# Side-chain swaps in an antibody against a Collinsella TIGR04076 family protein

The target is a TIGR04076 family protein from Collinsella: MRVSCVDQLGACRCHHGHKPGDVFDFDRDRGKMCAMACHVGFPYIDILRYGGTVPGNEPGTAKFCCPEVDTLNVWLAEIVDE

The starting antibody Fv, with heavy chain (HC) and light chain (LC) each numbered sequentially: VH: QVQLQQSGAELARPGASVKLSCKASGYTSNLFDMQWLKQRPGQGLEWIGAINMLIGLLKFTQKFKDKATLTADKSSTTAYMQLSSLASEDSAVYYCARYDLRDYLIDYWGQGTTLTVSS VL: QAVVTQESALTTSPGETVTLTCRSSTGAIKEDHIFNWVQEKPDHLFTGLIGGTNDRVPGVPARFSGSLIGDKAALIITGAQTEDEAIYFCALEYQNYWVFGGGTKLTVL

A model of the two together, with the target as the first chain:
């Protein structure tokens, strides 16, 4: 399961240090991701992992943002092949 | 080298609509915003809005939210701006510019498209 | 709505160092803020110069640099050349939109 930062909203750069272009393996790299991004991402990733779809997204994908007020990273989760 | 090529000059009547285009080439990633700006004669730049070329997320200055419609064709890396209900104040030169989200840079600009709205 | 303020005009001579400033109505411009400098040459030729404090766009001459001075962002041209005669815009990102300053017209005599 690949998770990529694909946009950033707000006047400031992310204080955790994430930026658009950052790419993580959600299963191996959770220690490298902001805990709040991981928290929001879990439900979406579990939907995809068990074969579900997220409304408003292409099959096998889900977009979500971190719950920050000042700087919102936009993340794209994608199923990746074995 | 990144290049932004805008569509040609437009002449329109009040109340009509026009669709401007901006094609990006010479790049390695769609992870950028295509921004749109307006410059009237003797005035500075007004930022209209942007479209994320990877995911289609839209951003607008409130003034232009009902005036401009931003779309993209990801396969050709072309952004479009449709301006509706044209009036004389819409006569301007319109620019596209790339905002590279990875580097936080507005780095490359199109050549501009002149729109003239006349009765 | 935020307002971005710049000097309306500055005059310099070839070889001199000139500093252009940019102020935000929302407060001090800081290192983690998102902002850019853009050059407009005659006949509406726009090019990006610097992002953030001092991240130069590839191909921009080294005489262009940036800094933070007090509450303002600054564009510094070290050893100005006659071809640097242009209008220089500061642009600041606020939440989900950008605001451009009025631009500084630099004259090189």

Every structure and binding outcome described here is predicted by computation, not measured.

## Round 1: LC Q95T

LC Q95T, in CDR-L3, leaves predicted binding essentially unchanged. Glutamine and threonine make the same backbone-to-backbone hydrogen bond with target Gly10, which likely explains why the side chain matters little. The starting design remains the baseline, the best so far.

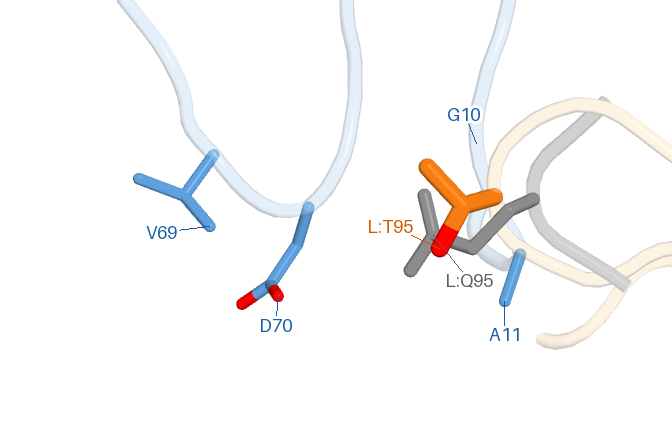
LC Q95T near target Gly10 and Ala11, with the old side chain gray, the new one orange and target residues blue. Dashes in these pictures mark polar contacts in a single prediction; the text goes by what most predictions agree on, which may be fewer bonds.

## Round 2: HC L57D and L101W

Together, HC L57D (CDR-H2) and L101W (CDR-H3) sharply reduce predicted binding. In the baseline, HC Leu57 lies against target Asp7 and Leu9, and HC Leu101 against Asp7 and Pro20. The variant has no reliable pose, so repulsion from Asp7 and crowding by tryptophan are only conjectures. Neither swap is kept.

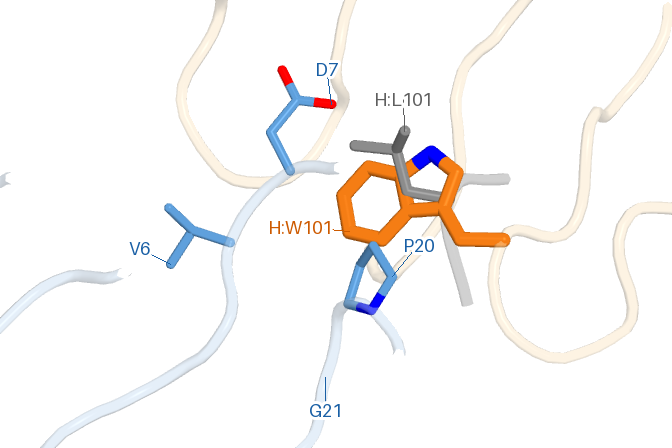
HC L101W beside target Asp7 and Pro20.

## Round 3: HC R102S

With HC R102S in CDR-H3, predicted binding stays about level. Serine gives up arginine's packing against target Gly21 but preserves the backbone hydrogen bond to Lys19, so the long, charged side chain appears dispensable. The baseline stands.

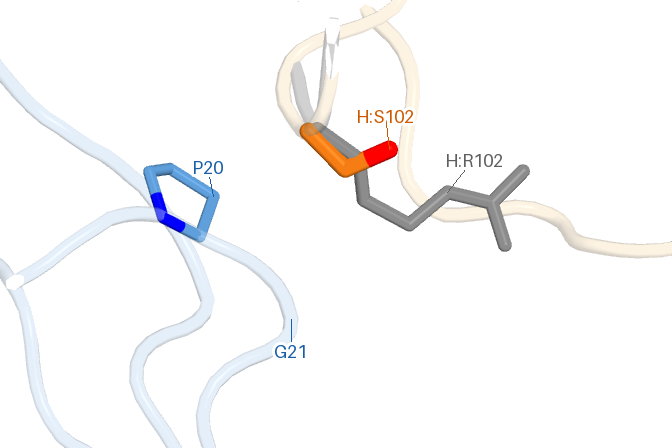
HC R102S near target Pro20 and Gly21.

## Round 4: HC N52Y, R102Q and Y104T

Predicted binding is greatly reduced by HC N52Y, R102Q and Y104T. In the baseline, HC Asn52 in CDR-H2 hydrogen-bonds to target Asp7 and the Val6 backbone. HC Tyr104 in CDR-H3 bonds to target Gln8 and packs against Gln8, Arg13 and Lys19. No dependable pose shows what replaces these contacts or which swap is responsible, and all are discarded.

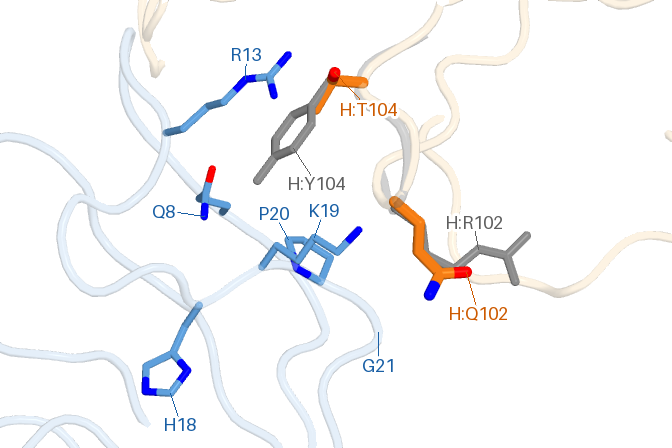
HC Y104T and R102Q, laid onto the earlier design's pose, near target Gln8, Arg13 and Lys19.

## Round 5: LC D32R and E93K

The pair LC D32R (CDR-L1) and E93K (CDR-L3) improves predicted binding. LC Arg32 retains aspartate's packing against target Cys12 and its backbone pairing with Arg13. It loses a hydrogen bond to target His15 but adds bonds to Thr71 and the Arg13 backbone. LC Glu93 only grazed the target, whereas lysine bonds to the Gly10 backbone.

Long, positive hydrogen-bond donors plausibly suit these loops, with their backbone carbonyls and nearby acidic residues, though the credit cannot be divided. Both swaps enter the baseline.

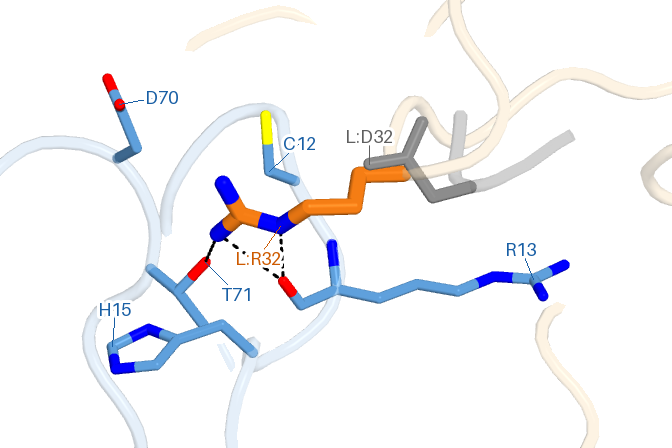
LC D32R among target Cys12, Arg13, His15 and Thr71.

## Round 6: LC N96M

LC N96M, in CDR-L3, gives improved predicted binding. Asparagine had no lasting contact, while methionine packs against target Leu9 and pairs with its backbone. A flexible nonpolar side chain is a natural partner for leucine and may help align the main chains. Elsewhere, some HC packing on target Asp7 and Gln8 fades, and LC Arg32 gains a salt bridge to target Glu68. The swap is carried forward.

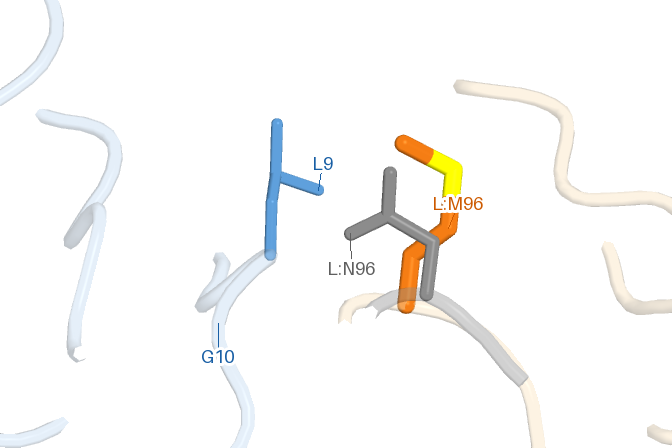
LC N96M beside target Leu9 and Gly10.

## Round 7: HC D33E with LC R32D and M96N

Combining HC D33E with the reversions LC R32D and M96N reduces predicted binding steeply. LC Asp32 loses arginine's links to target His15, Glu68 and Thr71, and LC Asn96 releases Leu9. In CDR-H1, HC Glu33 still holds a negative charge near target Asp7. The lost LC contacts probably account for much of the decline, and the baseline is retained.

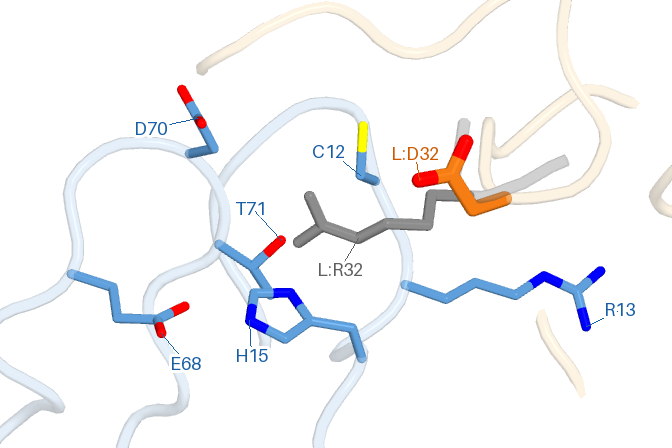
LC R32D near target His15, Glu68 and Thr71.

## Round 8: HC Y104G and LC R32Y

Predicted binding is reduced with HC Y104G and LC R32Y. Glycine has no side chain to replace the ring that lay against target Arg13, Lys19 and Pro20. LC Tyr32 keeps the Cys12 packing and Arg13 backbone pairing, but loses the Glu68 salt bridge and the bonds to His15 and Thr71. Either loss could matter, and both swaps are dropped.

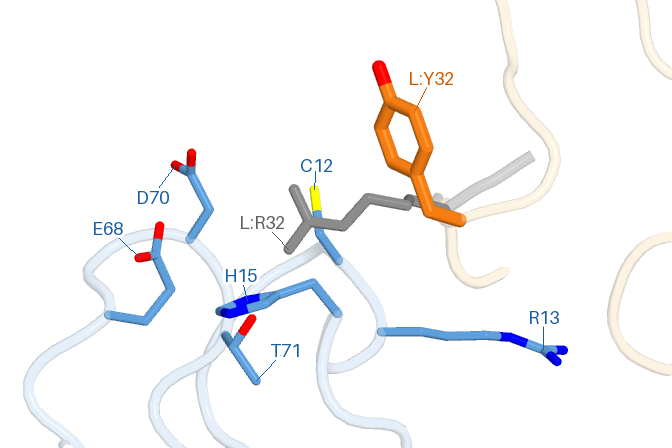
LC R32Y near target Cys12, Arg13 and Glu68.

## Round 9: HC L31Y

HC L31Y, in CDR-H1, makes no appreciable difference to predicted binding. Tyrosine covers target Val6 and Pro20, as leucine did, and also reaches Gly21. This patch seems to accept a ring without rewarding the extra contact, so the baseline keeps leucine.

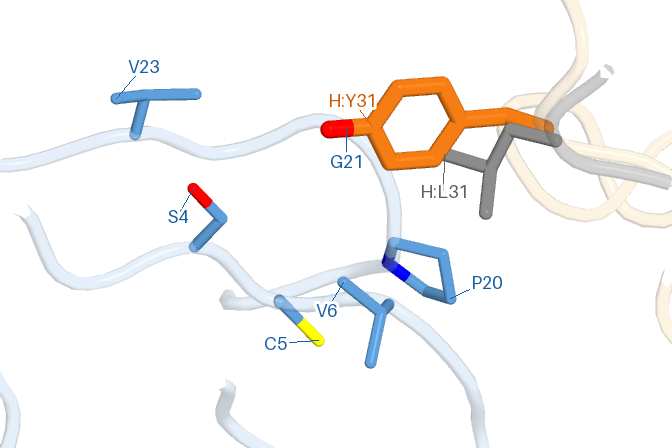
HC L31Y against target Val6, Pro20 and Gly21.

## Round 10: HC L31Y, N52S and L54K

When HC L31Y is joined by N52S and L54K in CDR-H2, predicted binding is reduced. The shorter HC Ser52 loses the hydrogen bonds to target Val6 and Asp7. HC Lys54 packs against Val6 as leucine did, but brings a charge to a nonpolar contact. Because L31Y alone was neutral, suspicion falls on the CDR-H2 swaps. None is adopted.

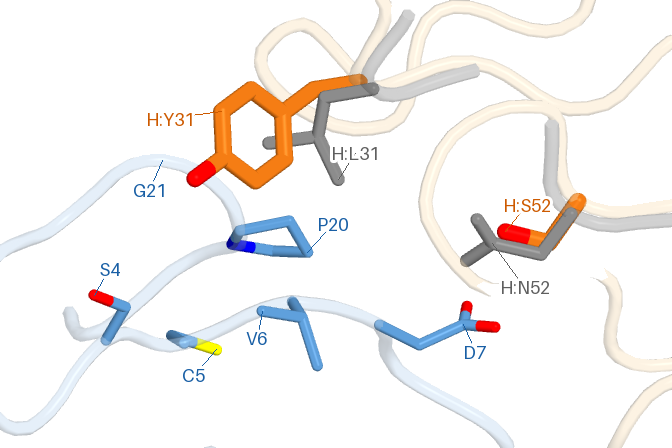
HC L31Y and N52S near target Val6, Asp7 and Pro20.

## Round 11: HC N52Y, L101N and Y104A

A large reduction in predicted binding follows HC N52Y, L101N and Y104A. HC Tyr52 still bonds to the target Val6 backbone, but only packs against Asp7. HC Asn101 maintains contact with target Pro20, while HC Ala104 merely brushes Arg13. HC Leu31 also leaves target Val6 and Pro20, suggesting a wider disturbance. The baseline stays in place.

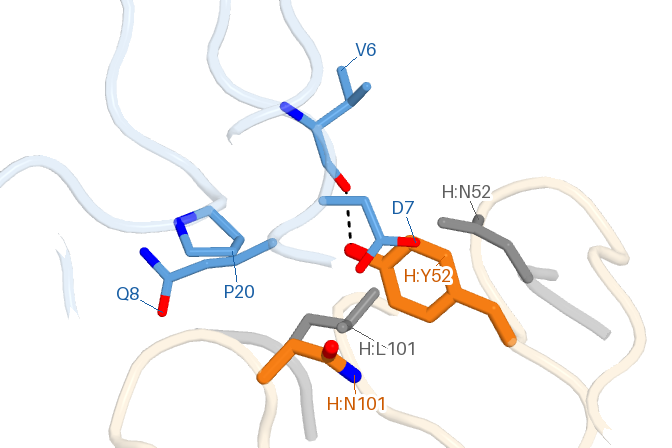
HC N52Y and L101N near target Val6, Asp7 and Pro20.

## Round 12: HC F32Y and R102S with LC Q95T

HC F32Y, HC R102S and LC Q95T together improve predicted binding. HC position 32, in CDR-H1, makes no persistent target contact as either residue. HC Ser102 keeps its backbone bond to target Lys19, and LC Thr95 settles against Gly10, which glutamine only skimmed in the baseline. Nearby, HC Leu101 and Tyr104 regain packing on target Asp7 and Gln8, and LC Lys93 adds a bond to the Leu9 backbone.

R102S and Q95T were each neutral in the starting design, but the background now differs, so F32Y cannot take sole credit. A subtle adjustment of the loops may be at work. All three join the baseline.

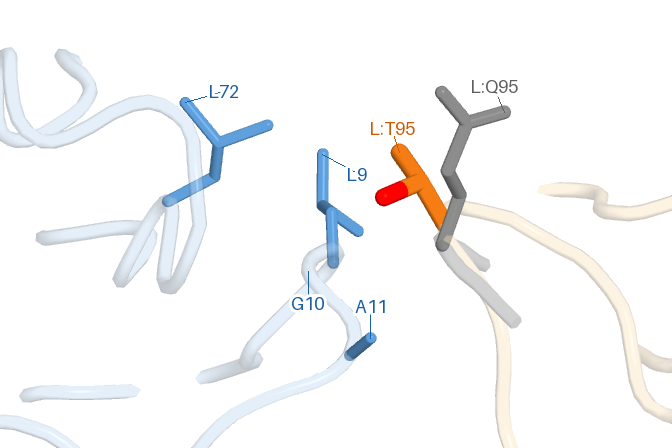
LC Q95T beside target Leu9, Gly10 and Ala11.

## Round 13: HC L31V and L101Q with LC Y94R

Predicted binding is much reduced by HC L31V and L101Q with LC Y94R. HC Val31 preserves leucine's contacts, and HC Gln101 even adds hydrogen bonds to target Asp7 and the Gln8 backbone. LC position 94, in CDR-L3, stays peripheral. However, LC Lys93 and Met96 both lose their bonds to the target Leu9 backbone, which may outweigh the gains. The swaps are rejected.

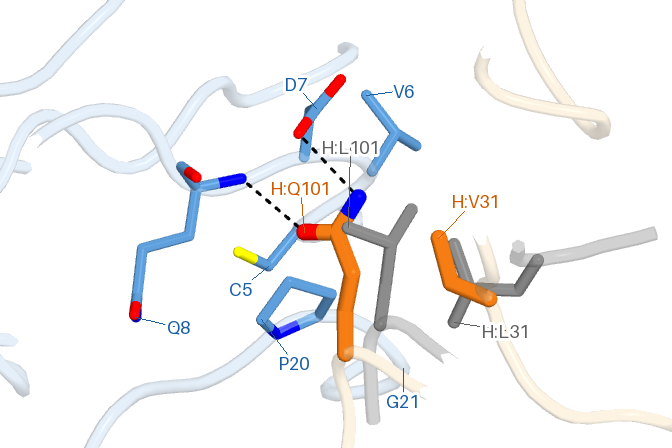
HC L31V and L101Q near target Val6, Asp7, Gln8 and Pro20.

## Round 14: HC L31V, D33K and I55M

The set HC L31V, D33K and I55M reduces predicted binding. HC Lys33 turns a like-charge pairing with target Asp7 into a salt bridge, and HC Met55 in CDR-H2 extends its packing from target Val6 to Lys63 and Leu76. Yet HC Lys59 loses its own bridge to Asp7, HC Val31 slips off Val6, and HC Leu57 leaves Leu9. The new bridge may simply displace the old one. The baseline holds.

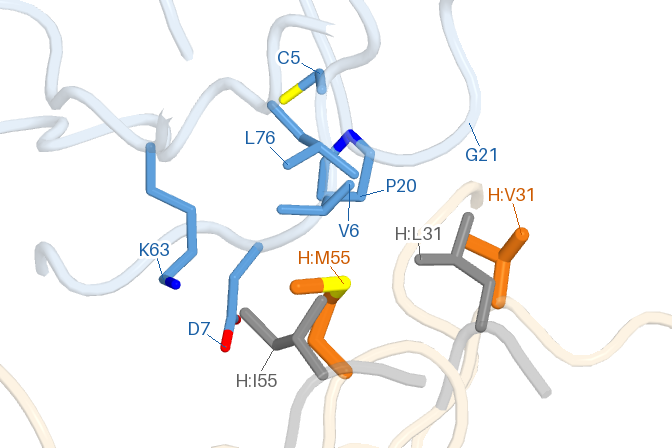
HC L31V and I55M near target Val6, Pro20, Lys63 and Leu76.

## Round 15: LC K93H and M96V

LC K93H and M96V leave predicted binding severely reduced. LC Lys93 bonded to the backbone of target Gln8, Leu9 and Gly10, whereas histidine reaches only Gly10. LC Val96 still packs against Leu9 but loses the backbone pairing. Shorter, stiffer side chains appear to fit this loop less well, and neither is kept.

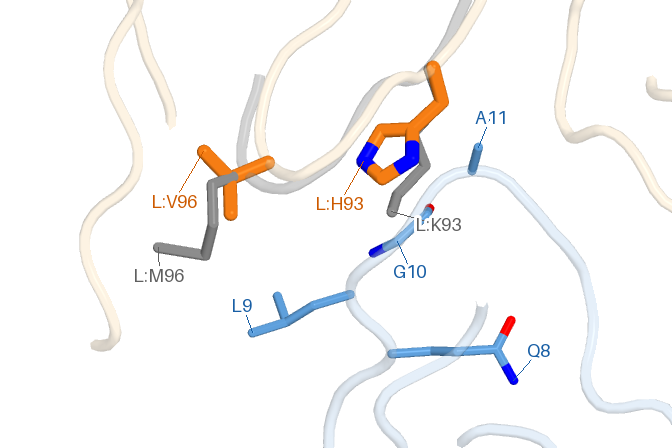
LC K93H and M96V along target Gln8, Leu9 and Gly10.

## Round 16: HC N52I

On its own, HC N52I sharply reduces predicted binding. Isoleucine rests against target Asp7, but its nonpolar side chain cannot replace asparagine's hydrogen bonds to Asp7 and the Val6 backbone. HC Leu57 and Leu101 lose packing too. This isolated swap suggests that the amide anchors the region, and the baseline retains it.

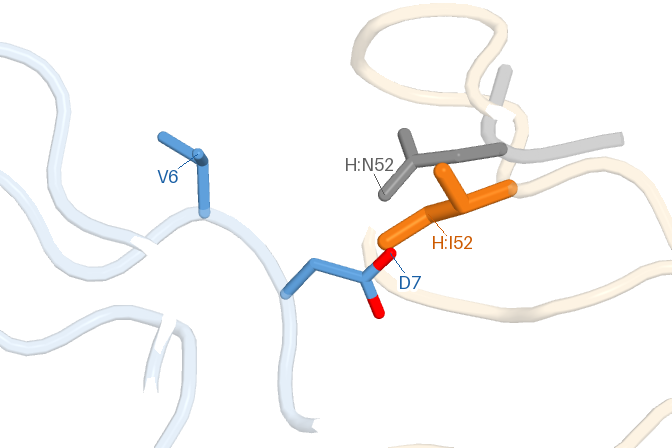
HC N52I beside target Val6 and Asp7.

## Round 17: LC K93R

Predicted binding is strongly reduced by LC K93R. Arginine keeps the positive charge and bonds to the target Gln8 and Gly10 backbone, but misses Leu9. LC Met96 also loses its backbone pairing, and LC Thr95 its packing. Lysine's compact ammonium tip probably fits where a broad guanidinium group does not, so lysine stays.

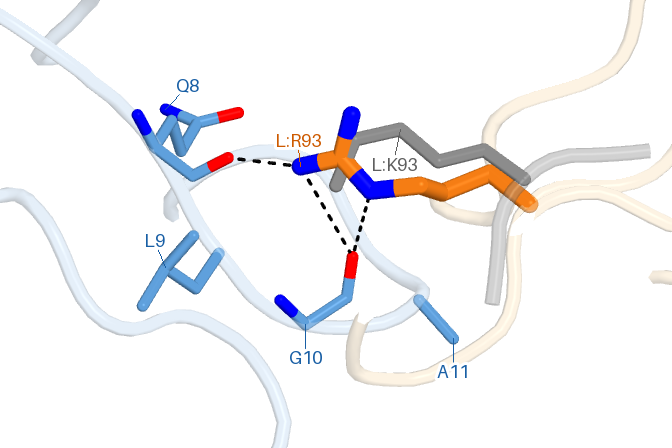
LC K93R along target Gln8, Leu9 and Gly10.

## Round 18: HC N52T, L101R and Y104L

With HC N52T, L101R and Y104L, predicted binding is greatly reduced. The swaps remove the amide that bonds to target Asp7, the leucine against Pro20 and the ring bonded to Gln8. The modelled pose is too uncertain to show new contacts or assign blame. None is carried forward.

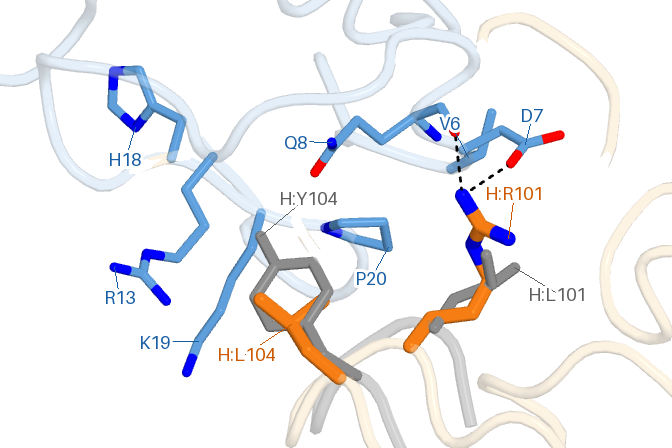
HC L101R and Y104L near target Asp7, Gln8, Arg13 and Pro20.

## What this target wants from a binder

The best design is the Round 12 baseline, carrying HC F32Y and R102S with LC D32R, E93K, Q95T and N96M. Its modelled interface is confident, and its predicted binding is greatly improved over the start.

Final sequence: VH: QVQLQQSGAELARPGASVKLSCKASGYTSNLYDMQWLKQRPGQGLEWIGAINMLIGLLKFTQKFKDKATLTADKSSTTAYMQLSSLASEDSAVYYCARYDLSDYLIDYWGQGTTLTVSS VL: QAVVTQESALTTSPGETVTLTCRSSTGAIKERHIFNWVQEKPDHLFTGLIGGTNDRVPGVPARFSGSLIGDKAALIITGAQTEDEAIYFCALKYTMYWVFGGGTKLTVL

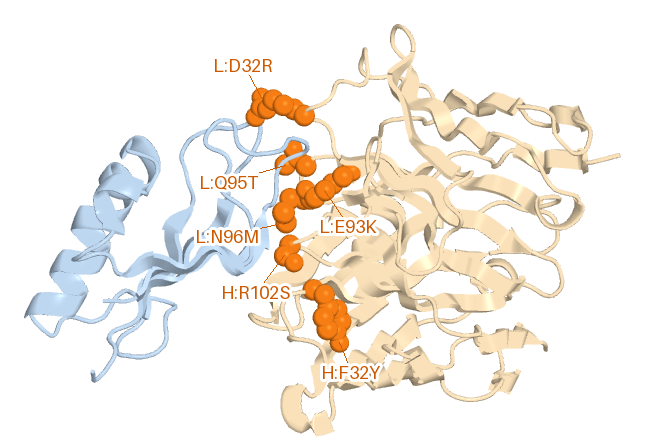
The final complex, with the target pale blue, the binder pale orange and side chains that differ from the start as orange spheres.

The predictions favor a binder that follows the target from Val6 to Arg13, largely through hydrogen bonds to its backbone. The clearest preferences are HC Asn52 for target Val6 and Asp7, LC Lys93 for the Gln8–Gly10 backbone, and flexible, nonpolar LC Met96 for Leu9. Evidence from combined swaps also supports a long, positive donor at LC 32, reaching target His15, Glu68 and Thr71, and tyrosine at HC 104, against Gln8, Arg13 and Lys19.

Around these anchors, the favored design keeps nonpolar HC side chains at 31, 54, 55, 57 and 101, covering target Val6, Leu9 and Pro20, with HC Lys59 bridging to Asp7. HC 31 tolerates tyrosine, and small polar residues suffice at HC 102 and LC 95.

The predictions argue against replacing HC Asn52, shrinking HC Tyr104, or exchanging LC Lys93 even for arginine. They also disfavor combinations that add contacts at the cost of the bonds already holding target Asp7 and the Leu9 backbone.